# Antibody Fv variants against a HicB family antitoxin

The target is the type II toxin-antitoxin system HicB family antitoxin from Thermoactinomycetaceae.

Target sequence: MMKNHYVYPVVFEQAKNNVSFYFPDFPGFVGTHETVAKGISAARDLLEEAILQYEAASKPLPSPSDPKSIKLYDPTDRIVFIDVWMPPDEKNNNE

Starting antibody Fv, heavy and light chains: VH: QVQLVESGGGVVQPGRSLRLSCAASGFTFKYKQMHWVRQAPGKGLEWVAVIWSKSVSKYYTDSVKGRFTISRDNSKNTLYLQMNTLRAEDTAVYYCARAEFDFDPHPHFYMDVWGKGTTVTVSS VL: DIQMTQSPSSLSASVGDRVTITCRASQSIGYDLNWYQQKPGKAPKLLIYAADKLQSGVPSRFSGSGSGTDFTLTISSLQPEDFATYYCQQARFFIGTFGGGTKVEIK

Modelled complex:
């Protein structure tokens, strides 16, 4: 599917000296960073790369999880919505 | 034919710099994650660095952080490794490799195409 | 950091033997494991990806199995051209840690 805007939920887990994230919709998409700001930037970069790989392989992306269905087991966990703007690629559209 | 050709290896003294190049052909370079892998004489494979398709995400093995820089020029279909402050332990054959992805059950990569390597020797 | 422990480090076997090489990850990597063959003086060549998927052009005597932390590469009937060193690699999205390698020598 050729879209230019994608939004996925990401779970952020606060630790003593860092923050970790995972994508419920992309098993294995995880990261650990010094700050939430660095974590959000890394999660967006990871999502952008994933979208590129799915599109290059002509594979459908998973549907974003409903935030109500995401189980959080620690009171400090947070859901952050990460959006990615993918400008149109005329080469991909012309295939 | 899909092909990767490394160049820029040589013999240098410790503390010097080298820039490796990897010329890619036969595929759409800008869509592929590209890696550098090295192999010291008589040793196993060591993953060195990756650059993602968008070229802003770069990751390195700990022993080269701050000294090596991976980069790409998608208009020239070329991958680079800038190696600064070279040490004797950086002596190796350096391979470039293309990653492909499998998506079941989630995205994970494999290195399906390798160059033939370029040799870097760091010695007094 | 994920550590990959490969065993044995070397083995000798005769043509026709069944050869088994193992790889253990320090934590679960699901099915995100690749196997490569490297002959002396040559670049590595992909054999198996995603634990058990055979790469195109690789003979069917090669197979992979396992999940989680324990993985196996099997050569069902060793051939003379299978003299090589074999590497496993964990392959979670963007970092690929290699095992130490297993050198296979033909008697």

Every structure and every change in binding described here is computed by a model that judges predicted interfaces; nothing is measured. Residues are numbered sequentially along each chain.

## Heavy Q33R

The first variant changes one residue of the starting design, the best design so far. Heavy Q33, in CDR-H1, hydrogen-bonds to target E49 and rests against it. The substitution puts a longer, positively charged arginine there.

The variant is predicted to bind more weakly, so Q33 stays. The model gives no dependable placement for R33. Opposite charge alone would seem to favor arginine beside E49, so the contacts leave the loss unexplained.

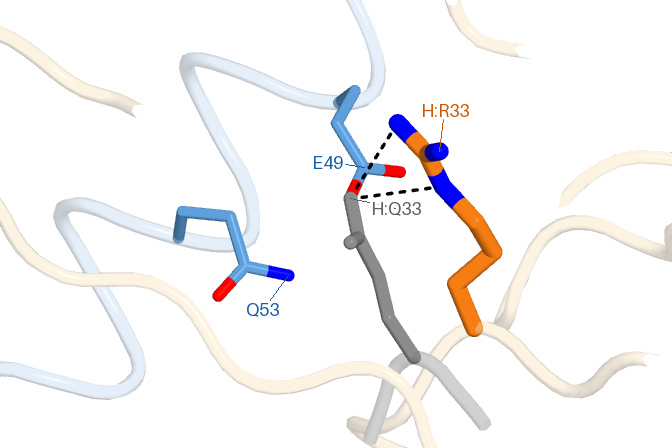
Heavy Q33R, with the old side chain in gray, the new one in orange and target residues E49 and Q53 in blue. These views use one predicted model apiece and draw its polar contacts as dashes; the discussion ignores those that don't recur across predictions.

## Heavy F101L and P107E, light F93Y

Three substitutions come together. In CDR-H3, heavy F101 lies against target Q53, and heavy P107 against F29 and Y54. Light F93, in CDR-L3, has no lasting target contact. Leucine replaces an aromatic ring, glutamate brings a negative charge, and tyrosine adds a hydroxyl.

Predicted affinity is lower, and all three are dropped. The new interface is not modelled reliably enough to read. A charged glutamate probably suits the nonpolar surface of F29 poorly, but this variant cannot divide the blame.

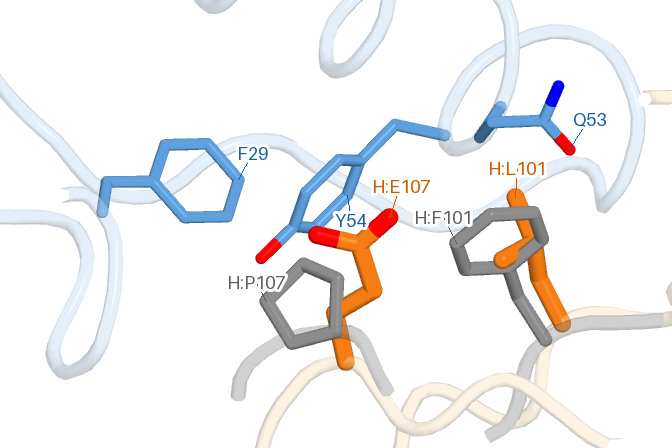
Heavy P107E and F101L, laid onto the earlier design's pose, with target residues F29, Q53 and Y54.

## Heavy S53T, S57H and F101L

F101L returns with two CDR-H2 substitutions. Heavy S53 hydrogen-bonds to target E49 through its backbone, and its side chain bonds to E49 and Q53. Heavy S57 only grazes D45. Threonine adds a methyl group to S53's position; histidine is much larger than the serine it replaces.

This combination is expected to be a weaker binder, and the best design so far is unchanged. Its contacts cannot be trusted in detail. Added bulk near S53's hydrogen bonds may be unwelcome, though F101L could equally be responsible.

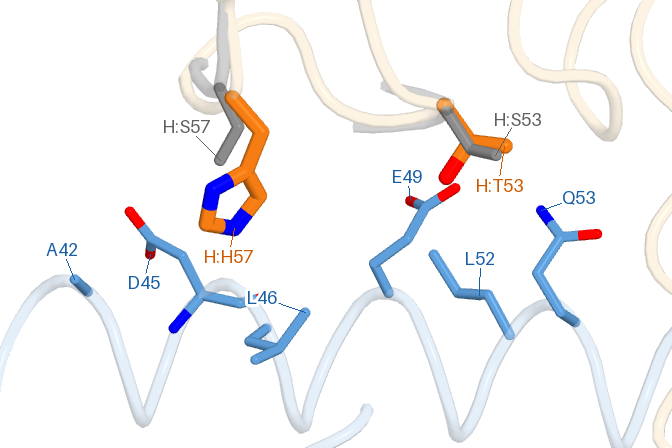
Heavy S53T and S57H, laid onto the earlier design's pose, with target residues A42, D45, L46, E49, L52 and Q53.

## Heavy F103Y, light R92Y

Heavy F103, in CDR-H3, covers target Q53, Y54, A57 and K59. Light R92, in CDR-L3, just reaches G28. Both become tyrosine: the first keeps its ring and gains a hydroxyl, while the second gives up a positive charge.

The pair is predicted to diminish binding, and neither substitution is kept. The model does not settle on a clear arrangement for either tyrosine. A polar hydroxyl may fit badly where F103 was buried against the target, but the light-chain change is not ruled out as the cause.

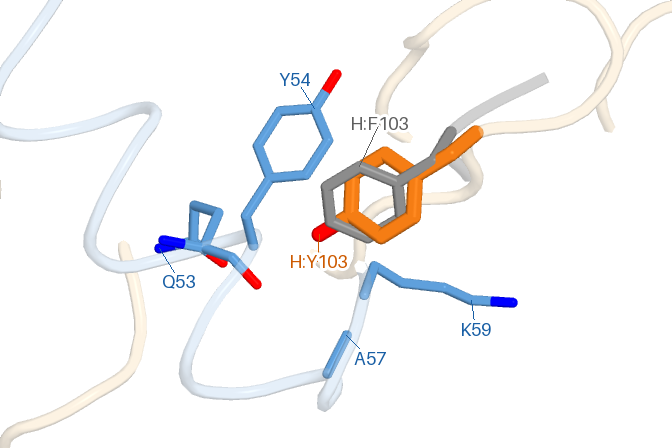
Heavy F103Y, laid onto the earlier design's pose, with target residues Q53, Y54, A57 and K59.

## Heavy Y31S and F103I

Heavy Y31, in CDR-H1, forms a backbone hydrogen bond to target Q53. Serine keeps a hydroxyl there but removes the ring. At heavy F103, isoleucine stays nonpolar but loses the flat aromatic surface that covers Q53, Y54, A57 and K59.

The variant is predicted to bind more weakly, and both original residues remain. No reliable new contacts emerge. Two aromatic rings disappear at once, so lost contact surface is a plausible reason, with no way to say which matters more.

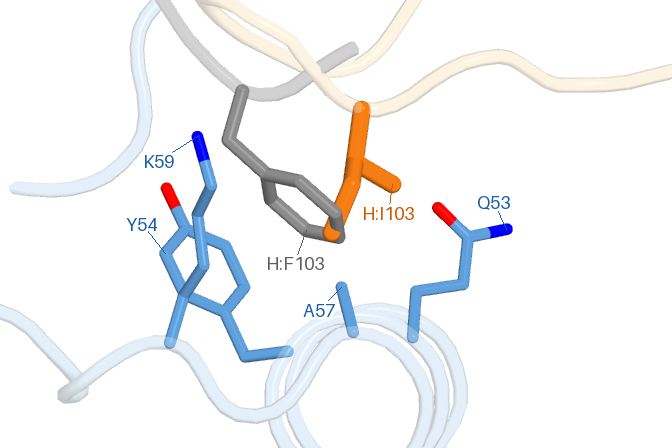
Heavy F103I, with target residues Q53, Y54, A57 and K59.

## Heavy F101L

Here F101L stands alone. Phenylalanine's contact with target Q53 is replaced by whatever a smaller, non-aromatic leucine can make.

Predicted affinity is lower again, and F101 is retained. Leucine's position is uncertain in the model, but this single change shows that F101L is enough to weaken predicted binding in the starting design. Loss of the broad ring against Q53 is the likeliest reason.

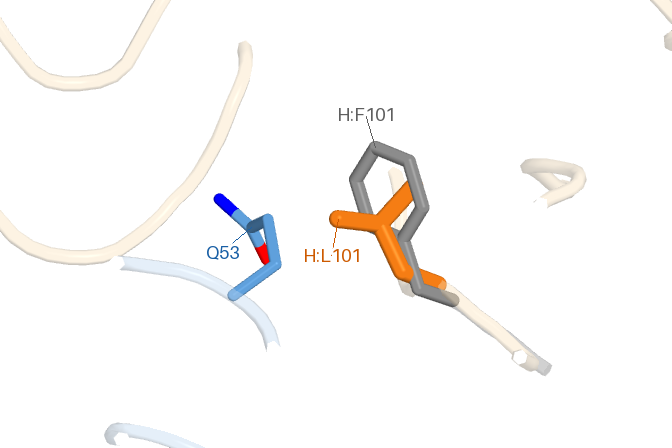
Heavy F101L, laid onto the earlier design's pose, with target residue Q53.

## Heavy Y31F and H106R

Y31F removes only the hydroxyl from the CDR-H1 tyrosine whose backbone bonds to target Q53. In CDR-H3, heavy H106 sits against P27, and arginine makes that side chain longer and firmly positive.

The variant is expected to be a weaker binder, so neither substitution is carried forward. Neither new side chain has a trustworthy placement. The bond to Q53 comes from the backbone, so losing the hydroxyl does not directly remove it, and the contacts do not explain the result.

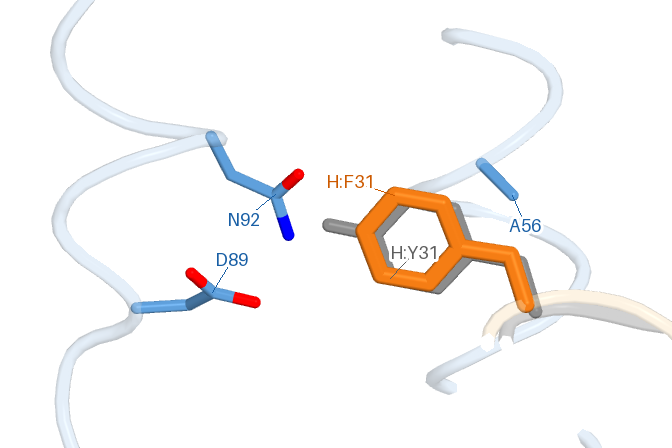
Heavy Y31F, laid onto the earlier design's pose, with target residues A56, D89 and N92.

## Heavy W52F, H106R and P107A

H106R is tried again with two new partners. Heavy W52, in CDR-H2, lies across target D45, L46 and E49; phenylalanine is a smaller aromatic. H106 touches P27, and P107 touches F29 and Y54, where alanine trims the side chain.

This variant is predicted to bind far more tightly, and all three substitutions join the best design so far. The binder shifts on the target. F52 keeps L46 and E49, R106 covers P27 and G28, and A107 forms a backbone-to-backbone hydrogen bond with P27 while touching G28 and F29. Heavy S57 now meets D45, heavy F103 reaches F29, and light F93 reaches G31. Smaller side chains may permit this closer fit, but the gain belongs to the trio.

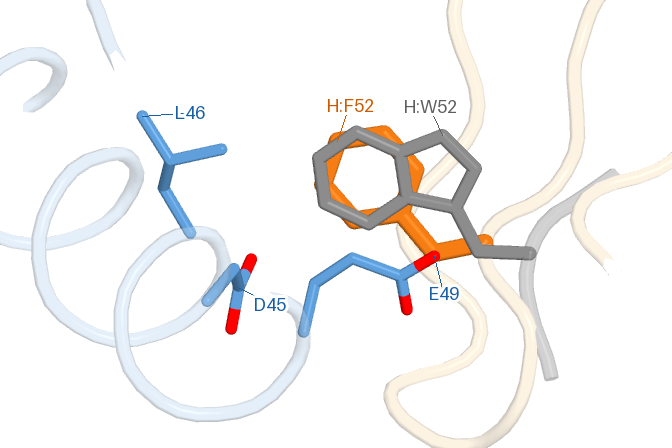
Heavy W52F, with target residues D45, L46 and E49.

## Heavy F52Y and P105N

F52 rests on target L46 and E49, and tyrosine would add a hydroxyl to that ring. Heavy P105, in CDR-H3, brushes P27; asparagine is polar and less rigid.

Predicted affinity is much lower, and F52 and P105 stay. Y52 still touches L46 and E49, but the pose moves and contacts disappear elsewhere: S57 with D45, A107 with G28, and light F93 with G31. N105 has no lasting contact. The loss seems to come from the shifted pose rather than from position 52's own contacts, and either substitution could cause it.

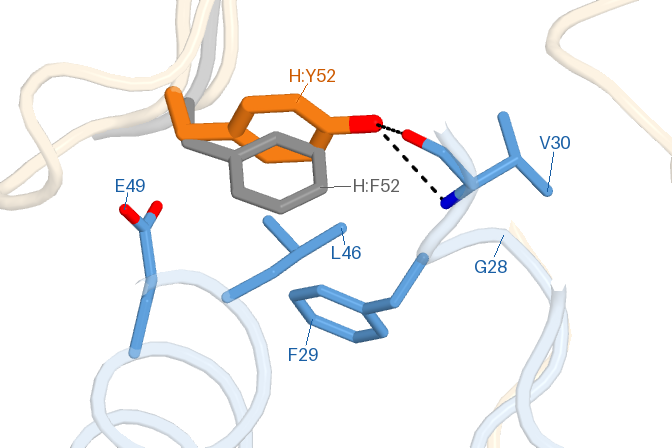
Heavy F52Y, with the old binder laid onto the new pose, and target residues G28, F29, V30, L46 and E49.

## Heavy K30R and F103L

Since the shift, heavy K30 barely reaches target N94, while F103 covers F29, Q53, Y54, A57 and K59. Arginine preserves K30's positive charge; leucine keeps position 103 nonpolar without the ring.

The pair is predicted to boost binding, and both substitutions are carried forward. R30 forms a salt bridge with D89, and L103 keeps every neighbor except A57. The new charge pairing is a reasonable explanation, though the two effects are not separated.

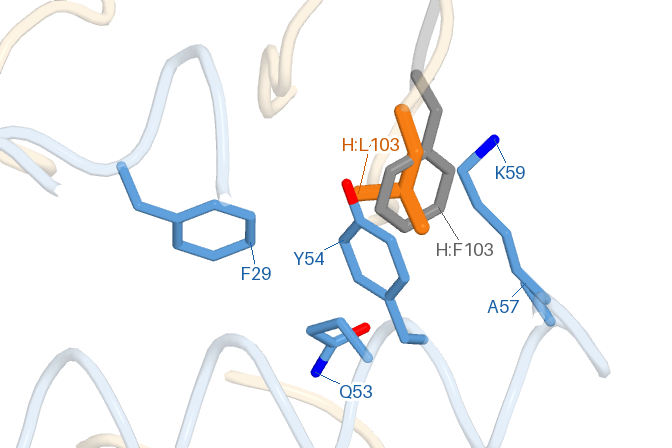
Heavy F103L, with target residues F29, Q53, Y54, A57 and K59.

## Heavy V56I

Heavy V56, in CDR-H2, lightly touches target D45. Isoleucine is one carbon larger and equally nonpolar.

Predicted binding is essentially unchanged, so V56 is kept. I56 makes the same slight contact, and a little more nonpolar bulk probably has nothing to gain beside an acidic residue.

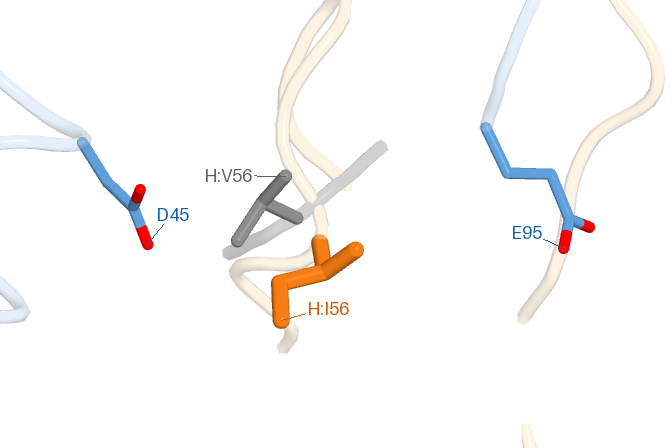
Heavy V56I, with target residues D45 and E95.

## Light F93Y

In the shifted pose, light F93 lies along target V30, G31 and T32. This variant tests tyrosine there by itself.

Predicted affinity comes out about level, and F93 stays. Y93 holds the same three neighbors, while heavy D104 gains a salt bridge with K59 and light R92 touches V30. The ring seems to supply the contact with or without a hydroxyl; the extra contacts bring no clear predicted benefit.

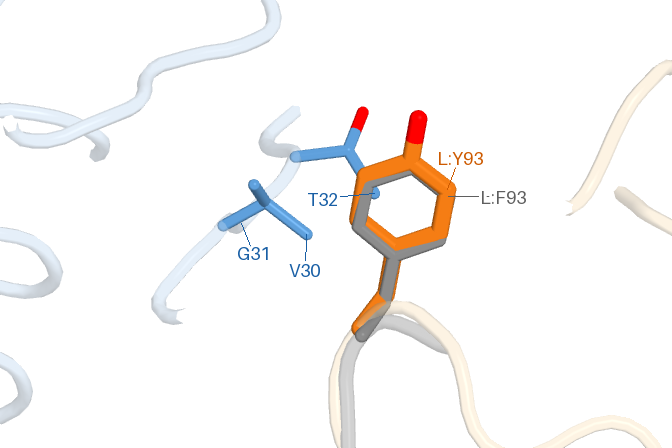
Light F93Y, with target residues V30, G31 and T32.

## Heavy S55G

Heavy S55, in CDR-H2, has no lasting contact with the target. Glycine removes its side chain altogether.

The variant is expected to be a stronger binder, and G55 is carried forward. The only new contact is a faint one with E95, too little to explain the gain. Glycine's greater backbone freedom may help the loop settle.

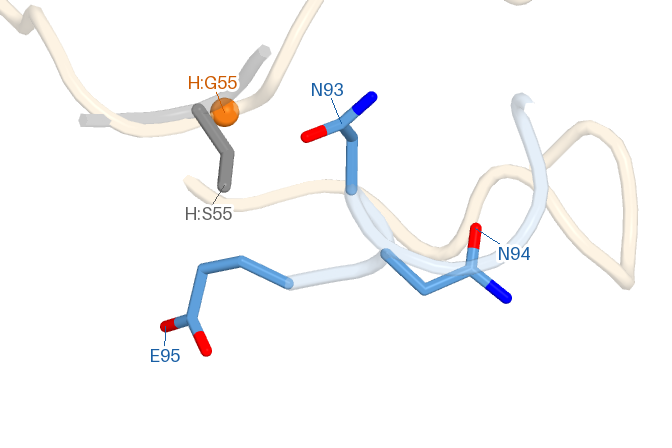
Heavy S55G, with target residues N93, N94 and E95.

## Heavy K54I and L103M

Heavy K54, in CDR-H2, lies against target L52; isoleucine would remove its charge. L103 touches F29, Q53, Y54 and K59, and methionine is longer and more flexible.

The variant is predicted to bind more weakly, and K54 and L103 remain. I54 meets E48 and M86, M103 loses K59, and light R92 gains V30, while heavy Q33 loses its hydrogen bond to E49. Giving up a positive charge near acidic E48 is a likely cost, but L103M may contribute.

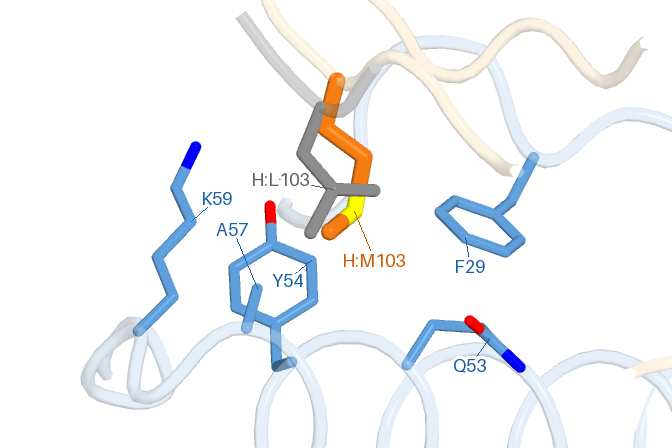
Heavy L103M, with target residues F29, Q53, Y54, A57 and K59.

## Heavy Q33M and V56S

Q33 hydrogen-bonds to target E49 and rests on it; methionine is nonpolar and cannot keep that bond through its side chain. V56 barely reaches D45, and serine is smaller and polar.

Predicted affinity is higher, and both substitutions are kept. M33 still rests on E49, S56 now sits against D45, and K54 regains contact with E48. Serine's polarity may suit acidic D45 better than valine did, though the pair's gain cannot be assigned to one change.

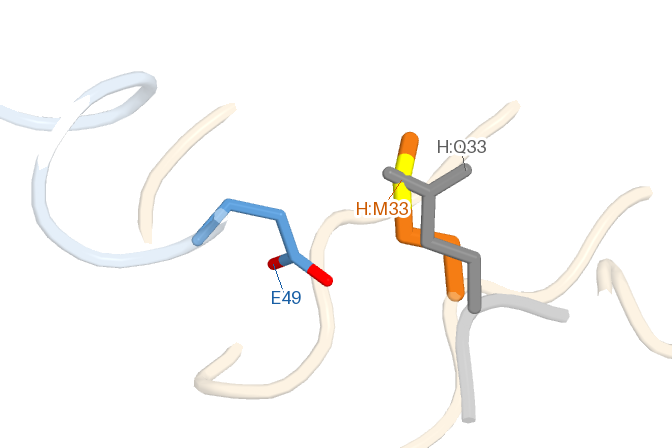
Heavy Q33M, with target residue E49.

## The final design

The last variant is the best overall, and it is predicted to bind far more tightly than the starting design.

Final design, heavy and light chains: VH: QVQLVESGGGVVQPGRSLRLSCAASGFTFRYKMMHWVRQAPGKGLEWVAVIFSKGSSKYYTDSVKGRFTISRDNSKNTLYLQMNTLRAEDTAVYYCARAEFDLDPRAHFYMDVWGKGTTVTVSS VL: DIQMTQSPSSLSASVGDRVTITCRASQSIGYDLNWYQQKPGKAPKLLIYAADKLQSGVPSRFSGSGSGTDFTLTISSLQPEDFATYYCQQARFFIGTFGGGTKVEIK

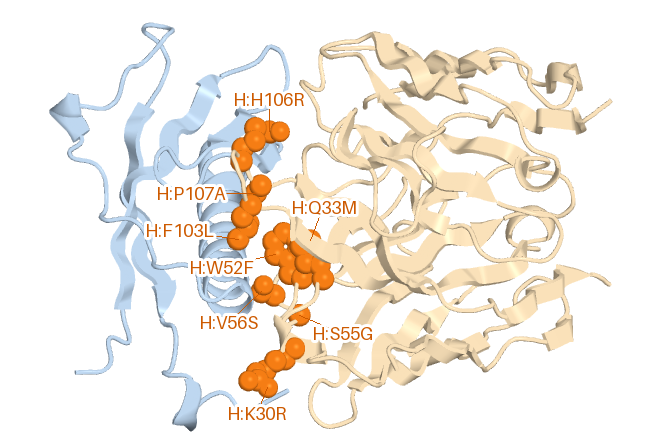
The whole final complex, with the target in pale blue, the binder in pale orange and the side chains that differ from the start as orange spheres.

## What this target wants from a binder

The predictions favor a CDR-H2 that meets the target's acidic helix. An aromatic residue at heavy 52 lies on D45, L46 and E49; phenylalanine features in the largest gain, and tyrosine in a large loss, each alongside other changes. S53 bonds to E49, S56 and S57 meet D45, and K54 brings positive charge to E48. At heavy 33, arginine alone is unfavorable, while methionine succeeds alongside V56S, so the hydrogen bond to E49 appears dispensable.

In CDR-H1, Y31 is worth keeping, since both variants that replace it look weaker, though never in isolation. R30 offers a positive charge to the target's acidic residues, pairing with E95 in the final model.

CDR-H3 needs nonpolar surface around F29, Q53 and Y54. F101 should stay aromatic: leucine alone weakens predicted binding, at least in the original pose. At 103, leucine does well in the shifted pose, whereas tyrosine, isoleucine and methionine all appear in weaker combinations. R106 and a small A107 suit the P27 to F29 loop in the final pose, but H106R also appears in a weaker variant, so its value may depend on its partners. Glutamate at 107 is best avoided.

On the light chain, an aromatic residue at 93 covers V30, G31 and T32, with phenylalanine and tyrosine predicted to be nearly equivalent there. Above all, the predictions favor protecting the shifted pose, because the largest loss comes when it moves.